A small protein binding a mixed surface of helices and strands has to repay the cost of stripping water from it: greasy side chains need greasy partners, and buried polar groups need new hydrogen bonds. Here that surface belongs to a CdiI C-terminal domain-containing protein from Actinomycetes.

The target, possibly one domain of the full protein: MGDFQEEFHASLSFWSADDYRRSWRVAFSALADDPAATSCLVTSITDPATSNFIFCWPLYRSDETVFVQNSLIFLEELTCPFDPAVPWRSVLPRETVGEEGQPISEWTTNMTALRDFFSD

The starting 63-residue minibinder: MRRRRYRVYIEVVPEEEEDEALIASLRLFELFLDSDARSVTATLTRFTGDDGSKYVIIYVEAR

Computed backbone of the complex, before any changes:
């Protein structure tokens, strides 16, 4: 039945709904400023001081095309402390194939669709 | 302990409208964040129907 499935699960124990929305709008602004930007939508976050990882949708912009993945930010692997105000600094460069040669799940959208979503 | 409340929404979108499916999932996820839930789960599933057509199922649940 399902050929491919993406799932994300937001925790509301640390960030409120407004916190997620505010973070997403900032992430979009970063994406909009540069046609080659990397940004991300944090989809689930708990207290970074006691968390192992953060869930996000990395957004990789190529001109008007935006590639979207579903990823973890492993807090213990960061060279700089995670900063919730600029979460995209912790996002790795885009890759389409994993370490075992398997395709990485990716969705495609565009700046027009994203801009329309964030204007409301 | 409070009794959990569930909200479930299912939508089917043709795969050639993948960007619309992704944006719809964000919109639905955002809508469910305003619920009195402790968490929200969104699932996007690509699948192929019996006639070879392809589409995405969007499933959103608040718990």
């Amino acid at each position: 039945m399902g050929d491919f499935q993406e799932e994300f699960h937001a925790s509301l124990s640390f960030w409120s709904a407004d916190d997620y929305r505010r973070s997403w709008r900032v992430a979009f602004s970063a994406l909009a400023d540069d046609p080659a930007a990397t940004s991300c939508l944090v989809t689930s976050i708990t207290d970074p001081a006691t968390s192992n990882f953060i869930f996000c949708w990395p957004l990789y912009r190529s001109d008007e095309t935006v590639f979207v993945q579903n990823s973890l930010i492993f807090l213990e692997e960061l060279t700089c402390p995670f900063d919730p105000a600029v979460p995209w600094r912790s996002v790795l460069p885009r890759e389409t194939v994993g370490e075992e040669g398997q395709p990485i799940s990716e969705w495609t959208t565009n700046m027009t669709a994203l801009r329309d979503f964030f204007s409301d | 302990m409070r009794r959990r409340r569930y909200r479930v929404y299912i939508e089917v979108v043709p795969e050639e409208e993948e960007d619309e499916a992704l944006i719809a999932s964000l919109r639905l996820f955002e809508l469910f964040l305003d619920s009195d839930a402790r968490s929200v789960t969104a699932t996007l599933t690509r699948f192929t129907g019996d006639d070879g057509s392809k589409y995405v199922i969007i499933y959103v649940e608040a718990r």

Nothing here is measured in a lab; every structure and outcome is a computed prediction. Each step makes replacements in the binder and is compared with the incumbent, the best design so far.

Problem: The starting design has no reliable pose, so its contacts are unknown. Are Leu26 to Met and Glu30 to Leu, in its first helix, expected to increase affinity?

Solution: Yes, an increase is expected, and both are kept. Both new residues lie against the target's Trp24 and Phe117, with Met26 also reaching Trp57. This aromatic patch plausibly prefers hydrocarbon to a carboxylate, though neither replacement is tested alone.

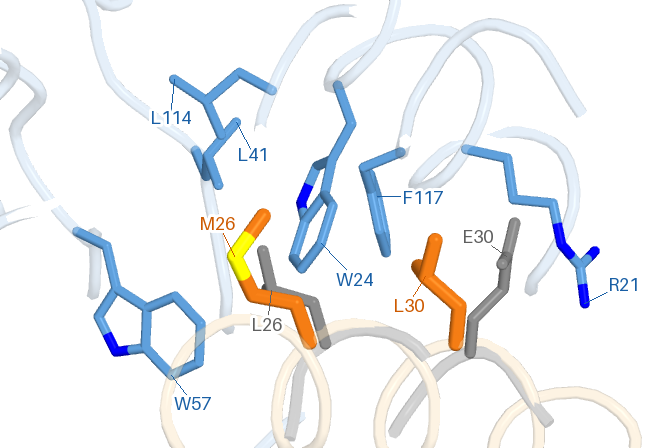
Leu26 to Met and Glu30 to Leu near target Trp24, Trp57 and Phe117, with old side chains gray, new ones orange and target residues blue. These views use one predicted model apiece and draw its polar contacts as dashes; the description keeps to bonds found in a majority of the models.

Problem: Leu30 sits on that patch. In the second strand, Ser39 grazes target Ala10, Arg46 bonds to target Phe4, Ser105 and Glu106, and Thr48 to target Asp3. How do Leu30 to Val, Ser39 to Lys, Arg46 to Met and Thr48 to His affect the predicted favourability of binding?

Solution: It falls steeply, and no credible pose remains. Shortening Leu30 or removing polar partners could each be responsible.

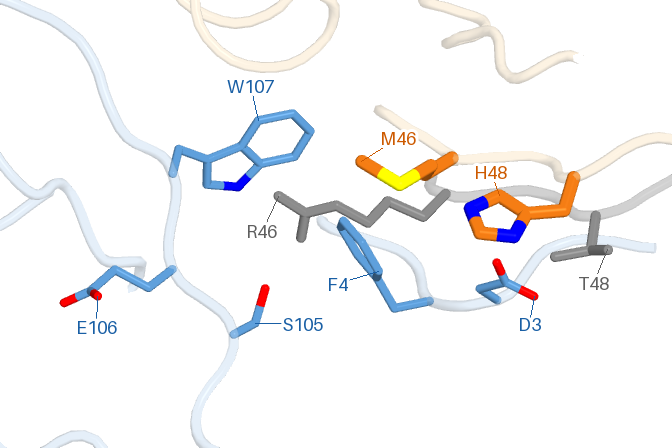
Arg46 to Met and Thr48 to His, with target Asp3, Phe4, Ser105, Glu106 and Trp107.

Problem: Along the same strand, Leu44 pairs its backbone with target Glu6 and leans on Trp107, while Phe47 touches target Met1. Is the binder improved by Leu44 to Asp and Phe47 to Leu?

Solution: It appears not; predicted binding is far worse, with no dependable pose. A charge pressed against tryptophan is one likely culprit.

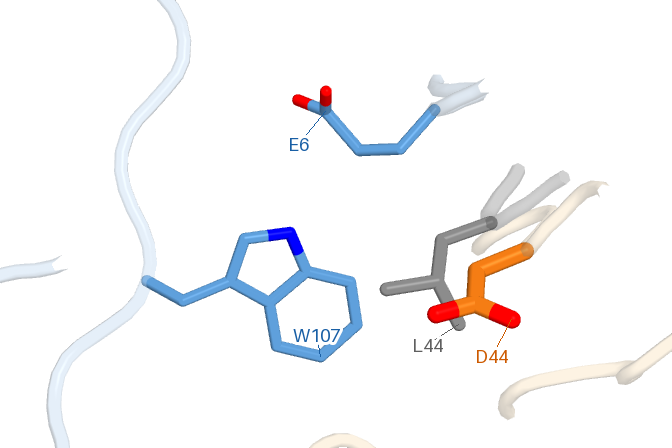
Leu44 to Asp beside target Glu6 and Trp107.

Problem: In the helix, Asp19 brushes target Thr108, Ala21 has no steady partner, and Leu22 meets target Val68, Trp107 and Thr109. On the strand, Ala42 pairs with target Phe8. Do Asp19 to Thr, Ala21 to Val, Leu22 to Val and Ala42 to Leu make the binder stickier?

Solution: Yes, stickier in the model, and all four carry forward. Thr19 hydrogen-bonds to target Thr109 and Val21 reaches Trp107, while Val22 and Leu42 keep their predecessors' partners. Fuller coverage around the tryptophan may contribute.

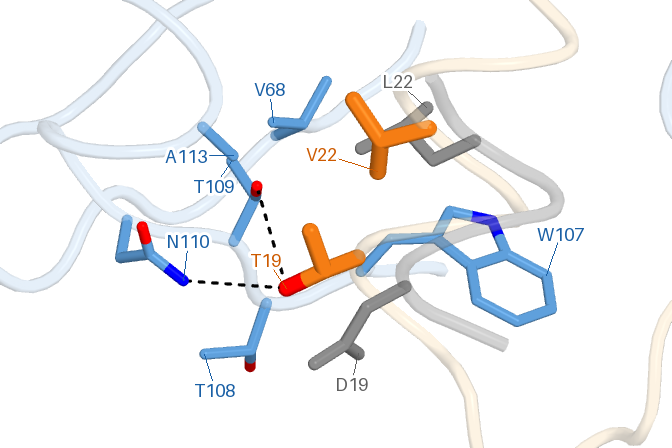
Leu22 to Val and Asp19 to Thr near target Val68, Trp107, Thr108 and Thr109.

Problem: Loop residue Ala37 skims target Leu12, and Arg38 pairs backbones with it. With Ala37 to Gln and Arg38 to Phe, is binding tightened or loosened?

Solution: Seemingly neither, as modelled. Phe38 loses the pairing and Thr19 its bond to target Thr109, so these links look dispensable.

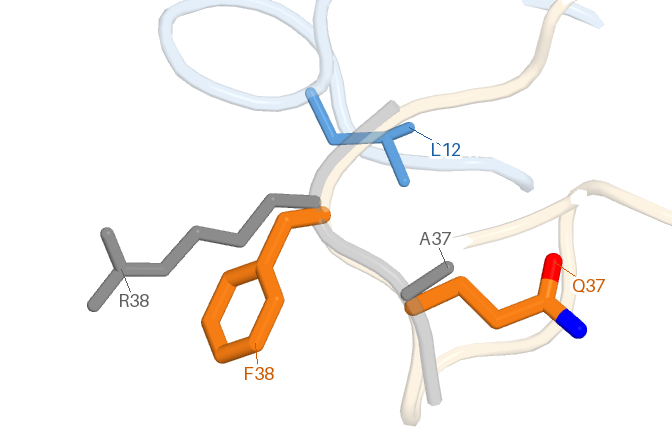
Arg38 to Phe and Ala37 to Gln beside target Leu12.

Problem: Glu18 rests on target Trp107 and Thr108, hydrogen-bonding to the latter's backbone; Leu42 lies on target Phe8. Are Glu18 to Leu and Leu42 to Tyr expected to increase affinity?

Solution: No; a decrease is expected. Tyr42 keeps Leu42's contacts, but Leu18 retains only Trp107. Leucine cannot replace the glutamate's hydrogen bond, although tyrosine's bulk may also cost something.

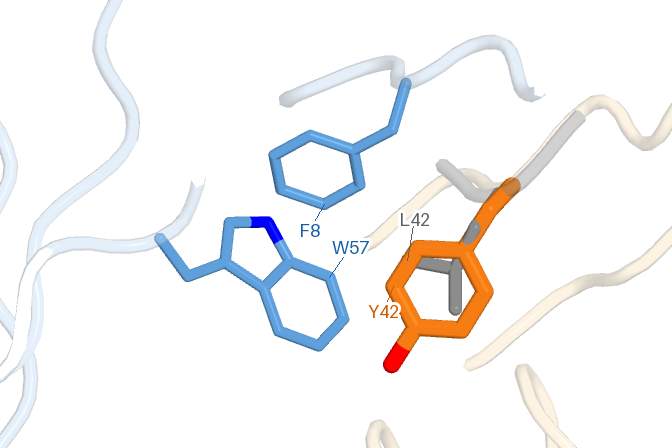
Leu42 to Tyr, with target Phe8 and Trp57.

Problem: Ser39 makes only glancing contact with target Ala10. How does Ser39 to Thr affect the favourability of binding?

Solution: It is predicted to be unaffected. Thr39 stays just as peripheral, so its extra methyl probably buries little.

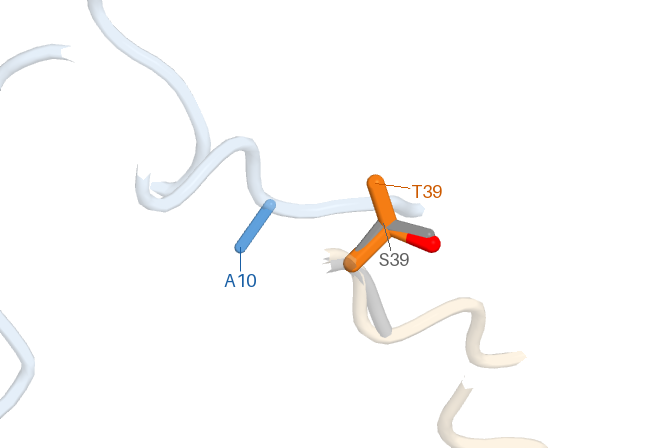
Ser39 to Thr beside target Ala10.

Problem: Leu30 touches target Arg21, Trp24 and Phe117, and third-strand Val56 touches target Trp107. Arg38 and Ser39 lie by target Leu12 and Ala10. Is the binder improved by Leu30 to Val, Arg38 to Trp, Ser39 to Ile and Val56 to Ser?

Solution: It appears not; computed binding worsens. Val30 reaches only Trp24, Ser56 lets go of Trp107, and Trp38 and Ile39 hardly engage. Thinner packing on the target's aromatic rings is a reasonable explanation.

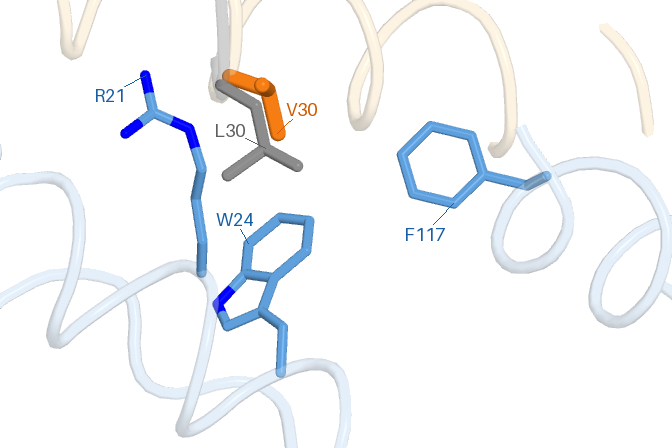
Leu30 to Val near target Arg21, Trp24 and Phe117.

Problem: Met26 nestles among target Trp24, Leu41, Trp57, Leu114, Phe117 and Phe118, while Ser39 remains near Ala10. Do Met26 to Leu and Ser39 to Thr make the binder stickier?

Solution: No, about equally sticky by prediction. Leu26 gives up target Leu114 and Phe118 but holds the rest, suggesting that either greasy side chain serves.

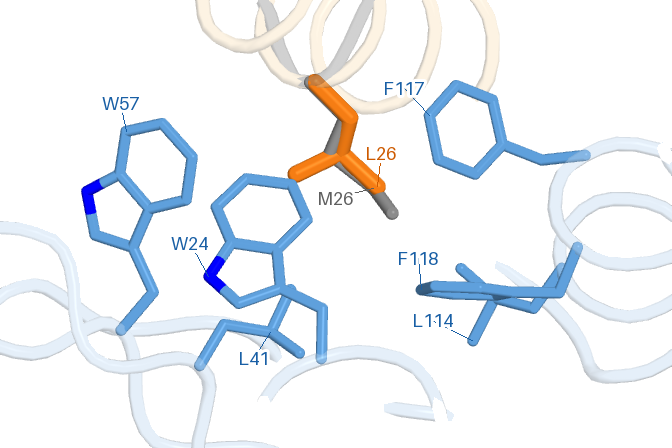
Met26 to Leu amid target Trp24, Leu41, Trp57, Leu114, Phe117 and Phe118.

Problem: Arg38 pairs with target Leu12. With the charge reversal Arg38 to Glu, is binding tightened or loosened?

Solution: Neither, the model suggests. Glu38 keeps the pairing, which uses backbone atoms and so presumably cares little about charge.

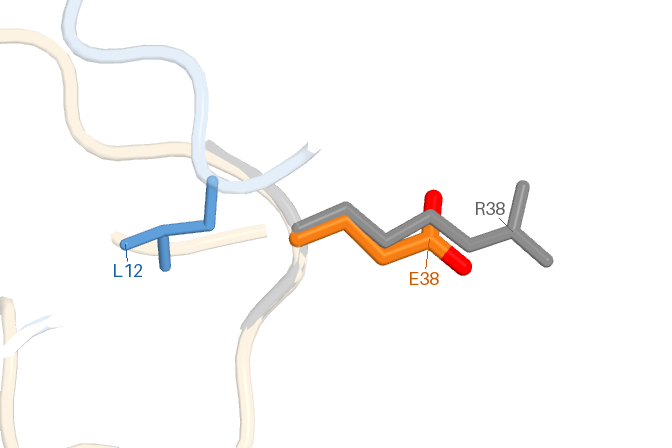
Arg38 to Glu beside target Leu12.

Problem: Glu18 and Val21 both touch target Trp107, Met26 fills its pocket, and Arg27 grazes target Phe117. Are Glu18 to Gly, Val21 to Thr, Met26 to Leu and Arg27 to Ala expected to increase affinity?

Solution: No; a large decrease is expected. Gly18 loses Trp107 and the bond to target Thr108, while Thr21 stays on the ring. Since Leu26 is tolerated earlier, suspicion falls mainly on glycine, which also destabilizes helices.

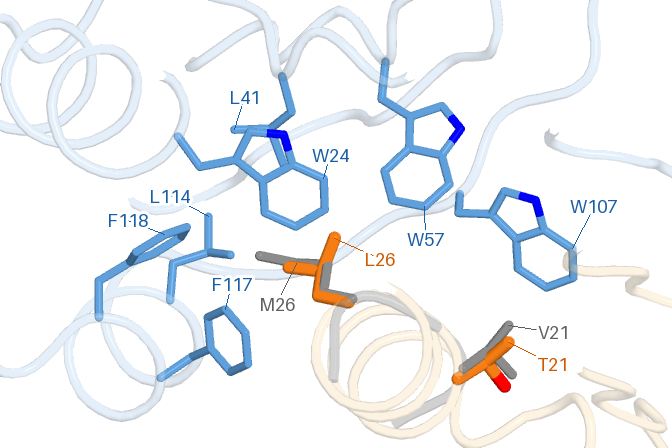
Met26 to Leu and Val21 to Thr, with target Trp24, Trp57, Trp107 and Phe117.

Problem: Strand residue Val40 pairs backbones with target Ala10. How does Val40 to Trp affect the favourability of binding?

Solution: The prediction is essentially unchanged. Trp40 packs against Ala10, but the backbone pairings at binder positions 38 and 40 disappear. Gains and losses may cancel.

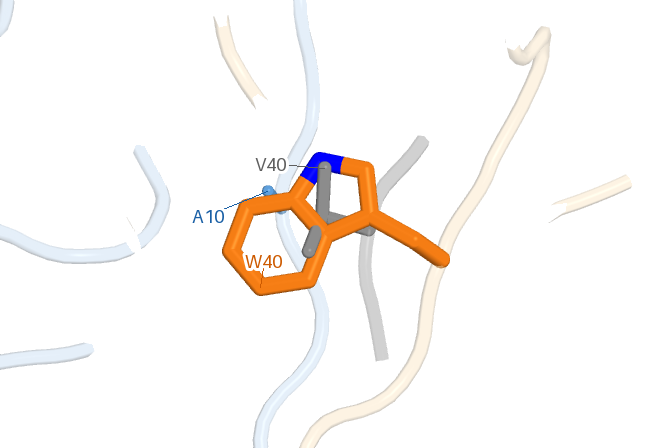
Val40 to Trp beside target Ala10.

Problem: In the loop after the helix, Asp34 forms a salt bridge with target Arg21. Is the binder improved by Asp34 to Thr?

Solution: It appears so in the model, and Thr34 joins the incumbent. It only brushes target Leu12 and Ala17, but the backbone of binder Leu33 now hydrogen-bonds to Arg21. Exposed salt bridges are often worth little, and the loop may settle better without this one.

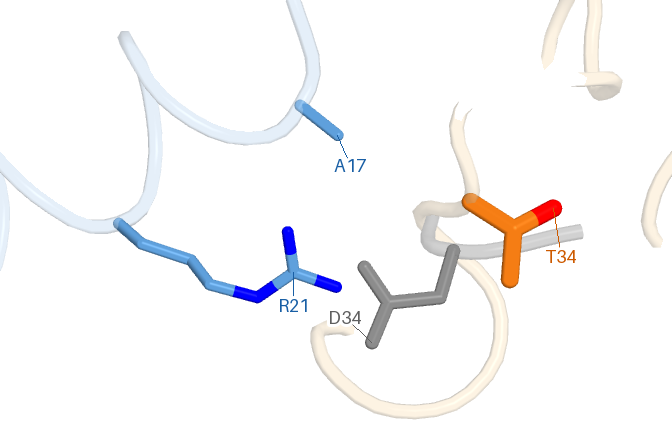
Asp34 to Thr near target Ala17 and Arg21.

Problem: Thr19 hydrogen-bonds to target Thr108 and Thr109, and Leu30 covers target Trp24 and Phe117. Do Thr19 to Met and Leu30 to Met make the binder stickier?

Solution: No, it is predicted to be much less sticky. Met19 touches target Thr109 and Ala113 without those bonds, and Met30 exchanges Phe117 for Tyr20 and Arg21. Either loss could matter, though Thr19's bond to Thr109 looks expendable earlier.

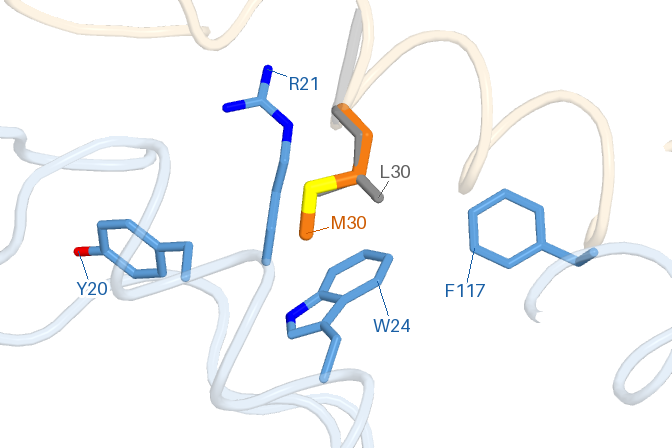
Leu30 to Met among target Tyr20, Arg21, Trp24 and Phe117.

Problem: Loop residue Ser35 has no consistent partner, and Ser39 lightly touches target His9, Ala10 and Leu12. With Ser35 to Asp and Ser39 to Thr, is binding tightened or loosened?

Solution: Tightened, by the look of the prediction, and both are kept. Thr39 packs against target His9, Asp35 skims Ala17, and binder Thr19 leaves Thr109. Thr39 is neutral earlier, so the gain may depend on Asp35 or the altered loop; the contacts do not settle it.

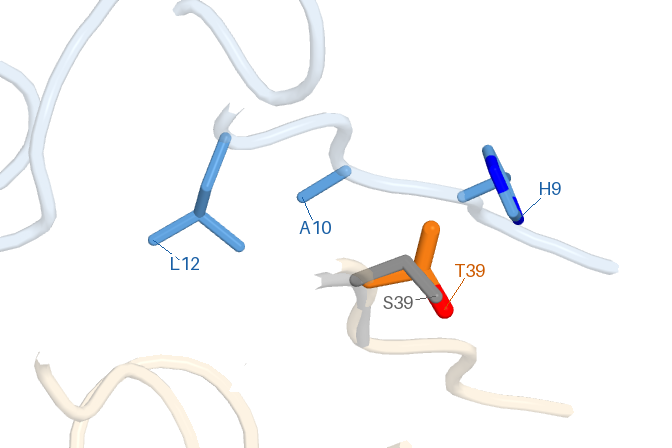
Ser39 to Thr near target His9, Ala10 and Leu12.

Problem: Glu18 holds target Trp107 and Thr108, Leu33 fits against target Leu12, Ala17 and Tyr20, Ala37 skims Leu12, and the binder's Thr43 touches target Gln5. Are Glu18 to Asp, Leu33 to Phe, Ala37 to Ser and Thr43 to Tyr expected to increase affinity?

Solution: No; a large decrease is expected, and the pose becomes unreliable. Aspartate may be too short, or the new rings too bulky.

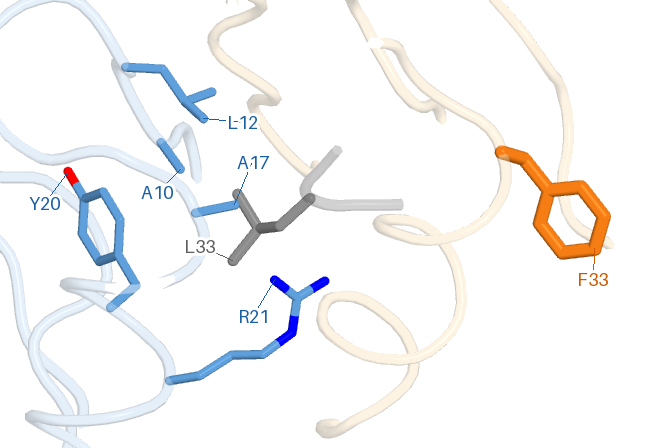
Leu33 to Phe, laid onto the earlier design's pose, with target Leu12, Ala17, Tyr20 and Arg21.

The best design comes from the step that introduces Asp35 and Thr39. It is predicted to bind far better than the start, with a confidently modelled interface.

Its sequence: MRRRRYRVYIEVVPEEEETEVVIASMRLFLLFLTDDARTVTLTLTRFTGDDGSKYVIIYVEAR

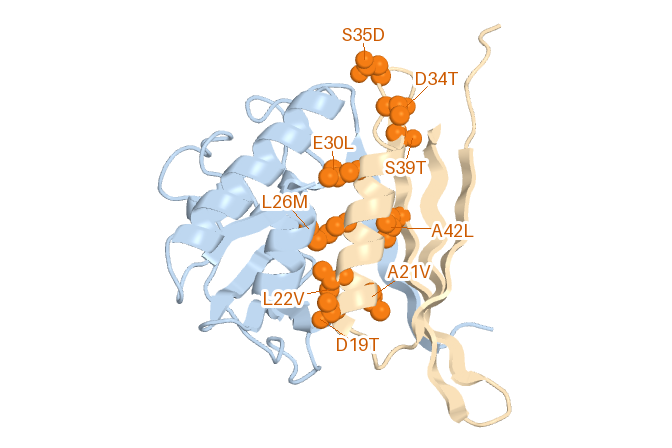
The final complex, with the target pale blue, the binder pale orange and side chains that differ from the start as orange spheres.

The predictions favor a binder that pairs a strand with the target's Phe4 to Leu12 while laying a helix across its aromatic patches. The patch around target Trp24, Trp57 and Phe117 suits Met or Leu at binder position 26, Phe at 29 and Leu at 30, with Leu33 alongside. Target Trp107 suits aliphatic side chains at binder positions 21, 22, 44 and 56, flanked by Glu18 and Arg46. At the rim, the favored binder residues are Thr19, Thr34 and the combination of Asp35 with Thr39, while position 38 accepts either charge.

The models argue against replacing Glu18 or Leu30, putting a charge at 44, or making 56 small and polar. Each of those warnings comes from grouped replacements, so the individual blame remains an inference.